# Fitting an antibody to an acyl-CoA thioesterase

How can one binder satisfy both charged and greasy neighbours? This site on a bacterial acyl-CoA thioesterase mixes carboxylates, which are costly to strip of water, with hydrophobic side chains that favor burial. Our binder is an antibody Fv. Its structures and binding effects, however plausible, are computed predictions rather than measurements.

Target sequence: MNSTEVGRRFETTMVVKVATYDIDYANHVSNIVYFRWLEDLRLQLLEENFPLADLMAEGYMPILASSSIEYKRAIKLFDKPIGHMWIEKLGAATMQFRGEFRVDGVLTTKASHVGLFVDAVRQKPVKLPKQIVSRFENYNK

Starting design: VH: QVQLQQSGPELVKPGVSVKISCKASGYTFTSYLIYWVKQRPGQGLEWIGWILPRRGLTKYNEKFKGKATLTADTSSSTASMQLSSLTSEDSAVYFCARTKFLGLAYWGQGTSVTVSS VL: DIVLTQSPASLAVSLGQRATISCRASESLYLFQFTFLNWYQQKPGQPPKLLIYRGSKLESGIPARFSGSGSRTDFTLTINPVEADDVATYYCQQNKNFRVTFGSGTKLEIK

The two are predicted to dock like this:
């Protein structure tokens, strides 16, 4: 793969709505709301780009192995944040996601997630399903 | 906009079969399960089964095996349920529904089936 | 099959008060970071409307006076404050292992 490839792989976007119940006493979006938004972005990415329904119907569940969030600027009521998420790279069993929120084009939040699939019957992690690896390797072809 | 448009009401005699359709729009039809749900007048909700349109993979509630047959036509983005050997017990409203993040967020308007002698 | 026991069967609540609806599952609905319990509102002549998914997550467009709580086998839908538009039947539903059952429903009325 040429390292000069342009763009983000499998980027998904989501306009999120800030509701009054998302605001904490500091008049900022509470941290738990960011996790909910990022989970929705991650599931949307997987549903749009991979046969997630097939995998889940066969007993493979997507799980989050690790998460980090960097809060650069508070999101407030009446902001119209846009969430972005893409896959940065794959390991043997892992998917490395990157996430961002922006308000009026200004970066407010950065996120990094590591996801994997578990076999629900055996309750064990599995190597990434071939359907995911194949689509990632063939991206931009 | 995700939409599920169901076929119109059916008035049928006992012993025949009926086919109910659910036409999907506003999303990639082949990527999501379609659930089917029965509701008899004044009663609760009962799951019939689901179909994954891309593969025709199905799962049924045991109560409906032999009664309901689920199919999908990817060229027309239409899921269908055939109900066979109809009796008065099959008189109900039947819904199709699609998931969003494991909840059934999108529902058809319902199809009334009335079985009368 | 997983049995969902919903209570009460009917509930009358004054405008502005809190309504609480219980759903108990015959086994845990938690598996691999997901809770497989959803709540629906249904008004006569309409399809069910998703209120709460995955135990506690509020569906887009649903007012914040609806909330879901609980874990594993014991779940609660709370409506606070109750408004006139909330007259409906409420159902819990599980989809663990992609098999589905519904609770028997709770009718909410304004007294």

H: and L: mark the binder's heavy and light chains, each numbered sequentially; unprefixed residues belong to the target. Each variant is compared with the working design, the best so far.

## 1. H:Leu52 and L:Phe36

Is the variant combining H:leucine 52 to asparagine with L:phenylalanine 36 to isoleucine a poorer binder than the starting design?

Prediction: Yes, a far poorer binder.

Originally, H:Leu52 rests against Asp54 and L:Phe36 against Met61. The variant cannot be placed reliably on the target, so contacts offer no explanation, and neither mutation can be blamed alone. Both are dropped.

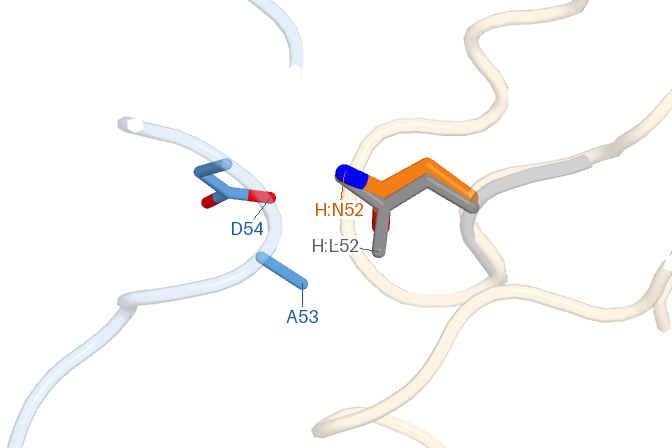
H:leucine 52 (gray) to asparagine (orange), overlaid on the earlier pose, with target Ala53 and Asp54 in blue. Dashes in these pictures mark polar contacts in a single prediction; only those that persist from model to model count as bonds in the text.

## 2. H:Leu52

Does the H:leucine 52 to serine variant gain or lose affinity?

Prediction: It gains affinity.

In heavy CDR2, serine hydrogen-bonds to Asp54 where leucine only pressed against it. A small hydroxyl probably suits that carboxylate better than hydrocarbon does. Elsewhere, L:Tyr53 gains a hydrogen bond to Asp40, H:Arg54 meets Pro51, and L:Phe98 reaches Ala57. Serine enters the working design.

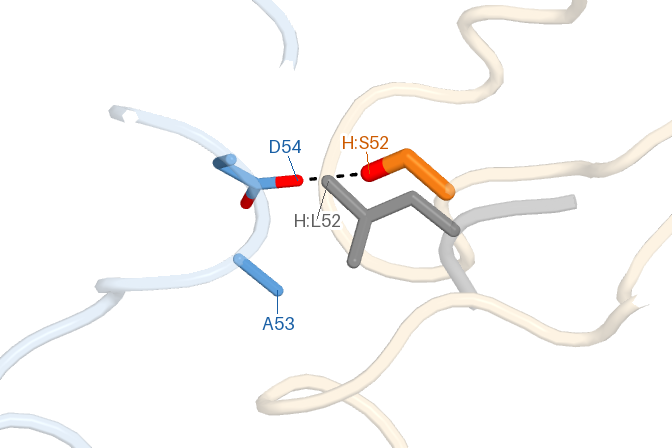
H:leucine 52 to serine, beside Ala53 and Asp54.

## 3. H:Leu33

Would H:leucine 33 to tryptophan make the antibody bind any differently?

Prediction: Yes, much more weakly.

This heavy CDR1 leucine sits against Ala53 on a target helix. Tryptophan's double ring may be too bulky there, though the variant yields no trustworthy pose to check. Leucine stays.

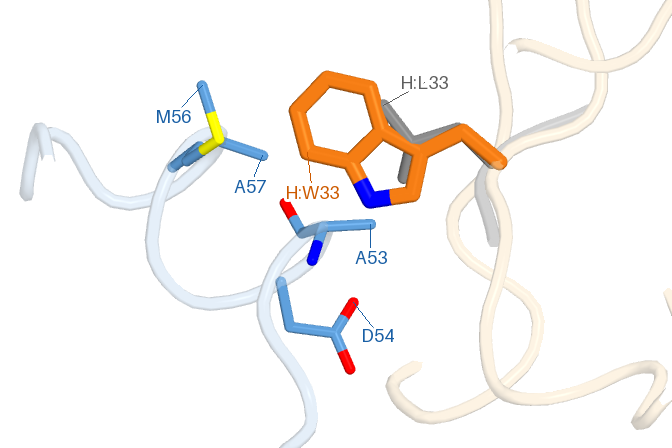
H:leucine 33 to tryptophan, overlaid on the earlier pose near Ala53, Asp54, Met56 and Ala57.

## 4. H:Trp50

Is the H:tryptophan 50 to valine variant worse at binding than the working design?

Prediction: Yes, much worse.

The heavy CDR2 tryptophan covers Ala57, whereas valine makes no lasting contact. Some contacts appear elsewhere, but in heavy CDR3, H:Phe101 loses Leu43 and H:Leu102 loses Met56. The large ring may therefore support packing beyond its own patch, and it is retained.

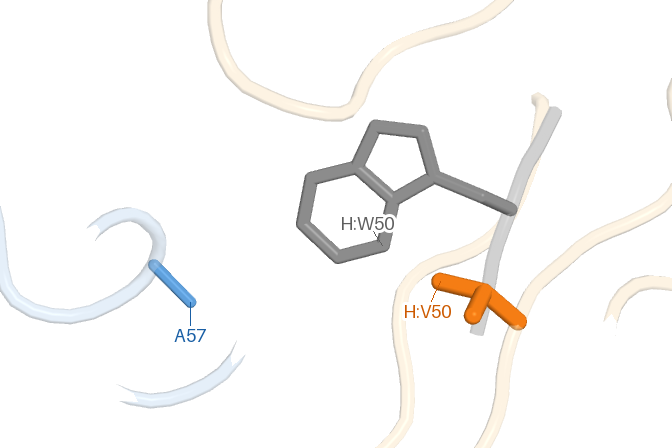
H:tryptophan 50 to valine, beside Ala57.

## 5. L:Gln33 and L:Asn97

Is L:glutamine 33 to aspartate, together with L:asparagine 97 to leucine, neutral for binding?

Prediction: No, it is highly detrimental.

L:Gln33, in light CDR1, lies against Ile63 and Leu64 and hydrogen-bonds to the Leu64 backbone. L:Asn97, in light CDR3, has no steady target partner. A shorter, charged aspartate might suit that strand poorly, but paired mutations and an uncertain pose leave the cause open. Neither is kept.

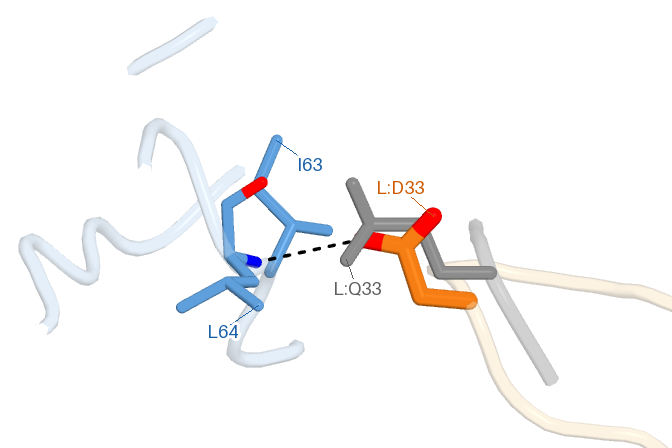
L:glutamine 33 to aspartate, beside Ile63 and Leu64.

## 6. L:Gln33

Does L:glutamine 33 to glycine make the antibody bind better?

Prediction: No, it binds far worse.

This time the position changes alone. Glycine removes the side chain that meets Ile63 and Leu64, and may loosen the loop. No dependable pose emerges, but a need for glutamine's reach and amide would fit both replacements. Glutamine remains.

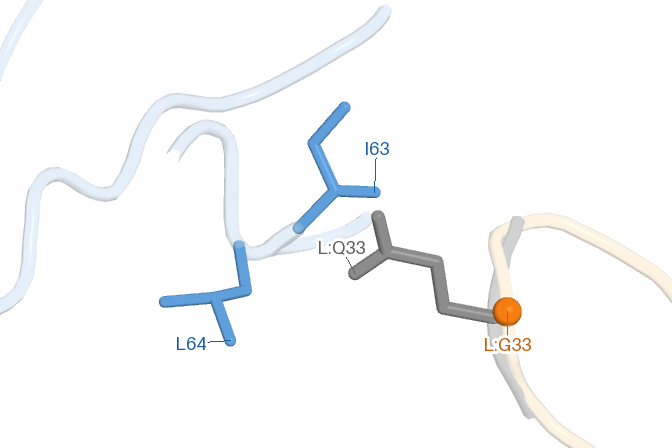
L:glutamine 33 to glycine, overlaid on the earlier pose near Ile63 and Leu64.

## 7. H:Ser52

Is the H:serine 52 to valine variant a poorer binder than the working design?

Prediction: Yes, a poorer binder.

Valine still touches Asp54 but gives up the hydrogen bond, and H:Arg54 loses Pro51. Both valine and leucine fall behind serine, suggesting that this aspartate prefers a small hydrogen-bonding partner. Serine stays.

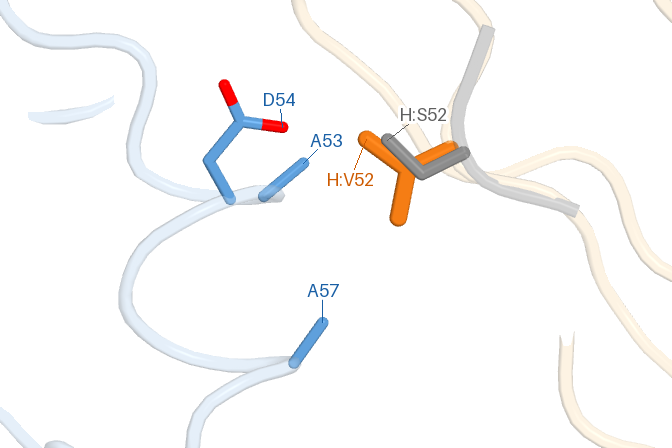
H:serine 52 to valine, beside Ala53, Asp54 and Ala57.

## 8. L:Phe98

Does the L:phenylalanine 98 to leucine variant gain or lose affinity?

Prediction: It gains affinity.

Either side chain in light CDR3 contacts Met56 and Ala57, so the differences lie elsewhere. H:Ser31 and H:Tyr32 now meet Pro51, and H:Leu33 reaches Ala57, while other contacts lapse, including that of H:Tyr32 with Glu47. The smaller leucine perhaps lets the heavy chain settle more comfortably. It is carried forward.

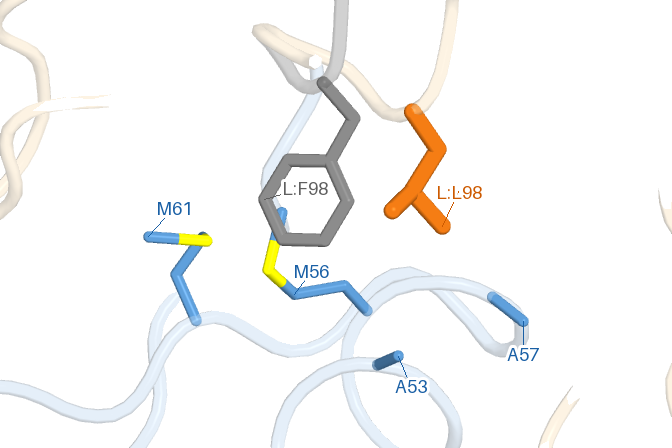
L:phenylalanine 98 to leucine, beside Ala53, Met56, Ala57 and Met61.

## 9. L:Phe34 and L:Asn97

Would L:phenylalanine 34 to leucine, plus L:asparagine 97 to leucine, make the antibody bind any differently?

Prediction: Yes, more strongly.

In light CDR1, L:Phe34 touches Leu43, Leu52, Met61 and Pro62; leucine keeps only Leu43, which L:Arg54 now also meets. L:Leu97 just grazes Ala120. These contacts do not readily explain the gain, and neither mutation can claim it alone. Both join the working design. Since L:Leu97 is acceptable here, aspartate looks the likelier problem in variant 5.

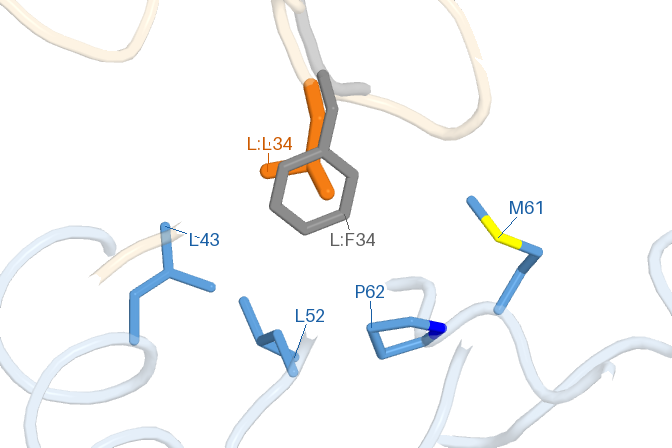
L:phenylalanine 34 to leucine, beside Leu43, Leu52, Met61 and Pro62.

## 10. H:Arg54

Is the H:arginine 54 to threonine variant worse at binding than the working design?

Prediction: Yes, far worse.

This heavy CDR2 arginine forms a salt bridge with the target's Asp54. Threonine has neither its charge nor its length, so losing the bridge is a likely cause, although the variant's placement is uncertain. Arginine is retained.

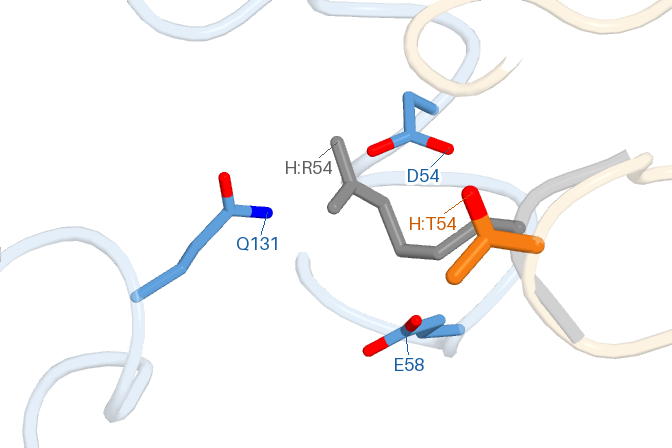
H:arginine 54 to threonine, overlaid on the earlier pose near Asp54, Glu58 and Gln131.

## 11. L:Phe32

Is L:phenylalanine 32 to valine a neutral change for binding?

Prediction: Yes, roughly neutral.

The light CDR1 ring spans Met61, Ile63, Val118, Ala120 and Gln123. Valine keeps all but Ala120, which L:Leu97 now covers. L:Phe36 gains Met61, while L:Arg54 loses Leu43. A smaller hydrophobe apparently suffices, but without a gain, phenylalanine stays.

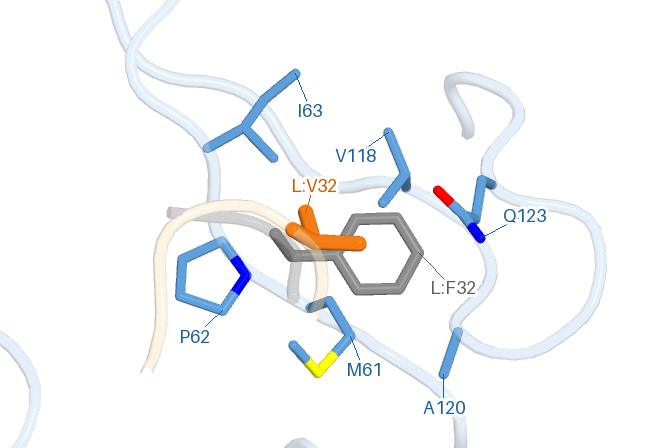
L:phenylalanine 32 to valine, beside Met61, Ile63, Val118, Ala120 and Gln123.

## 12. L:Leu98

Does changing L:leucine 98 to phenylalanine make the antibody bind better?

Prediction: No, it binds much worse.

The restored ring touches Met56 but loses Ala57. That alone hardly explains so large a drop, yet the direction agrees with variant 8: leucine seems to fit this helix better in both backgrounds. Leucine remains.

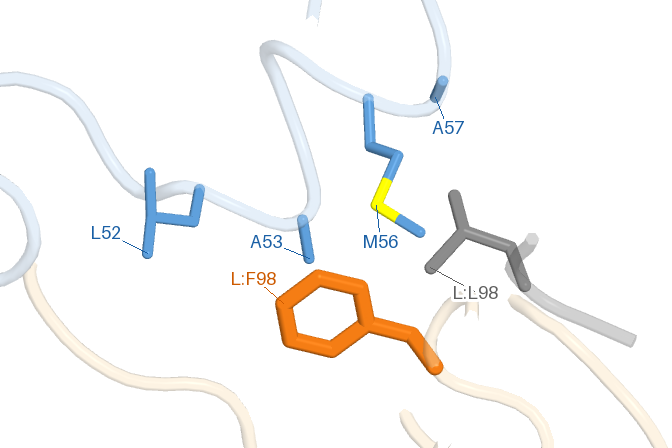
L:leucine 98 to phenylalanine, beside Leu52, Ala53, Met56 and Ala57.

## 13. L:Phe32

Is the L:phenylalanine 32 to tyrosine variant a poorer binder than the working design?

Prediction: No, an about equivalent binder.

Tyrosine holds Met61, Ile63 and Val118 while releasing Ala120 and Gln123, and L:Phe36 again picks up Met61. All the side chains tried here cover the same hydrophobic centre, which may be what matters. The working design is unchanged.

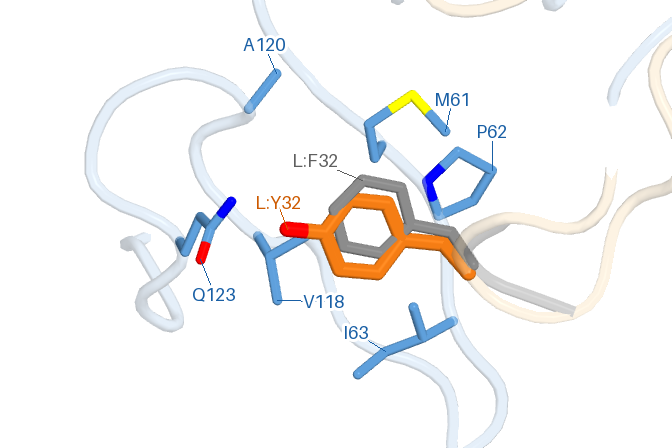
L:phenylalanine 32 to tyrosine, beside Met61, Ile63, Val118, Ala120 and Gln123.

## 14. H:Leu33

In the current working design, does H:leucine 33 to tryptophan bring a gain or a loss of affinity?

Prediction: A large loss.

Tryptophan keeps leucine's contacts with Ala53 and Ala57 and even hydrogen-bonds to Asp54. Among other shifts, however, H:Trp50 loses Ala57, H:Thr99 loses Ala53, and H:Tyr32 trades Pro51 for Glu47. Disturbing these neighbours probably costs more than the new bond earns, consistent with variant 3. Leucine stays.

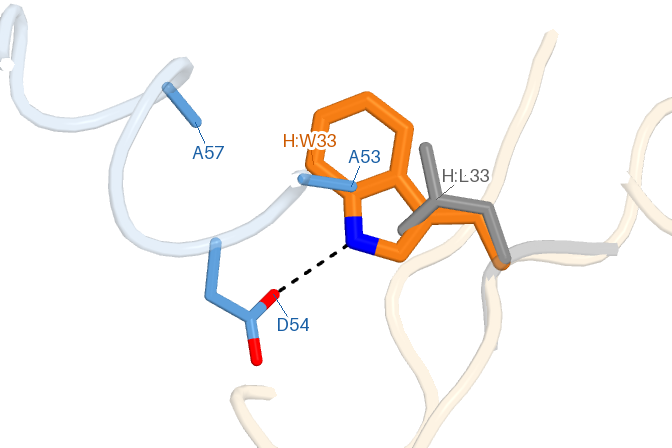
H:leucine 33 to tryptophan near Ala53, Asp54 and Ala57, with the old binder overlaid on the new pose.

## 15. L:Arg54

Would L:arginine 54 to lysine make the antibody bind any differently?

Prediction: Yes, more weakly.

In light CDR2, either residue forms salt bridges with Glu39 and Asp40 and leans on Leu43, so the contacts do not explain the loss. Arginine's broad guanidinium may engage adjacent carboxylates better than lysine's compact ammonium. Arginine is kept.

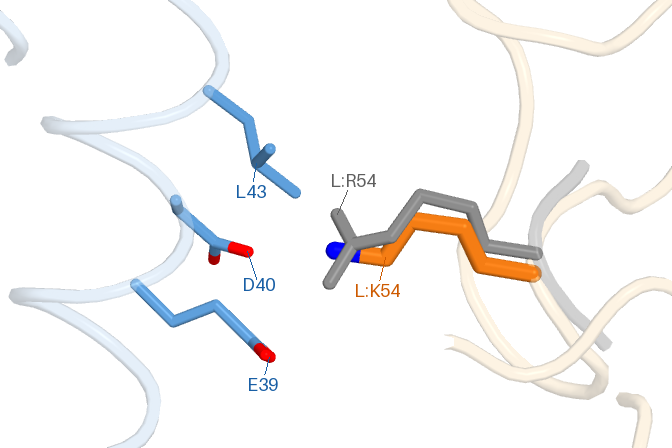
L:arginine 54 to lysine, beside Glu39, Asp40 and Leu43.

## What does this target want?

The best design is variant 9, predicted to bind far better than the start. It carries H:leucine 52 to serine, L:phenylalanine 34 to leucine, L:asparagine 97 to leucine and L:phenylalanine 98 to leucine.

Final design: VH: QVQLQQSGPELVKPGVSVKISCKASGYTFTSYLIYWVKQRPGQGLEWIGWISPRRGLTKYNEKFKGKATLTADTSSSTASMQLSSLTSEDSAVYFCARTKFLGLAYWGQGTSVTVSS VL: DIVLTQSPASLAVSLGQRATISCRASESLYLFQLTFLNWYQQKPGQPPKLLIYRGSKLESGIPARFSGSGSRTDFTLTINPVEADDVATYYCQQNKLLRVTFGSGTKLEIK

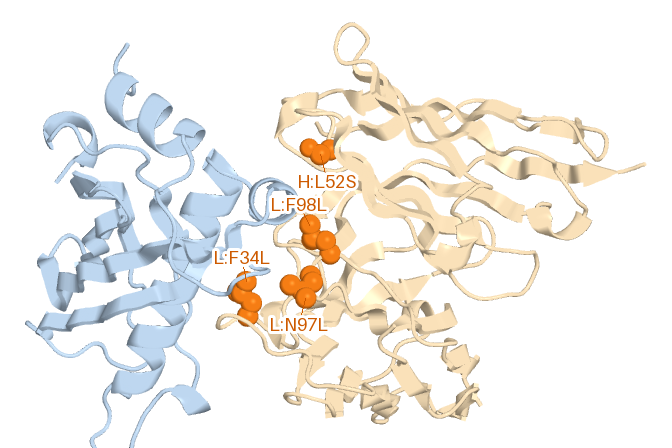
The final complex, with the target pale blue, the binder pale orange and side chains changed from the start as orange spheres.

At the acidic residues, the predictions favor charged or hydrogen-bonding partners: H:Arg54 and the small H:Ser52 for Asp54, and L:Arg54, rather than lysine, for Glu39 and Asp40. Along the strand, they favor L:Gln33 reaching the Leu64 backbone.

Around Ala53, Met56 and Ala57, they favor carefully sized hydrophobes: the large H:Trp50 alongside the more modest H:Leu33 and L:Leu98. H:Phe101 and H:Leu102 add modelled packing but are untested, and L:Leu34 and L:Leu97 are supported only as a pair. L:Phe32 is more forgiving, with valine or tyrosine serving about as well.

The predictions argue against hydrocarbon in place of H:Ser52, aromatic bulk in place of H:Leu33 or L:Leu98, and shortening H:Trp50, H:Arg54 or L:Gln33.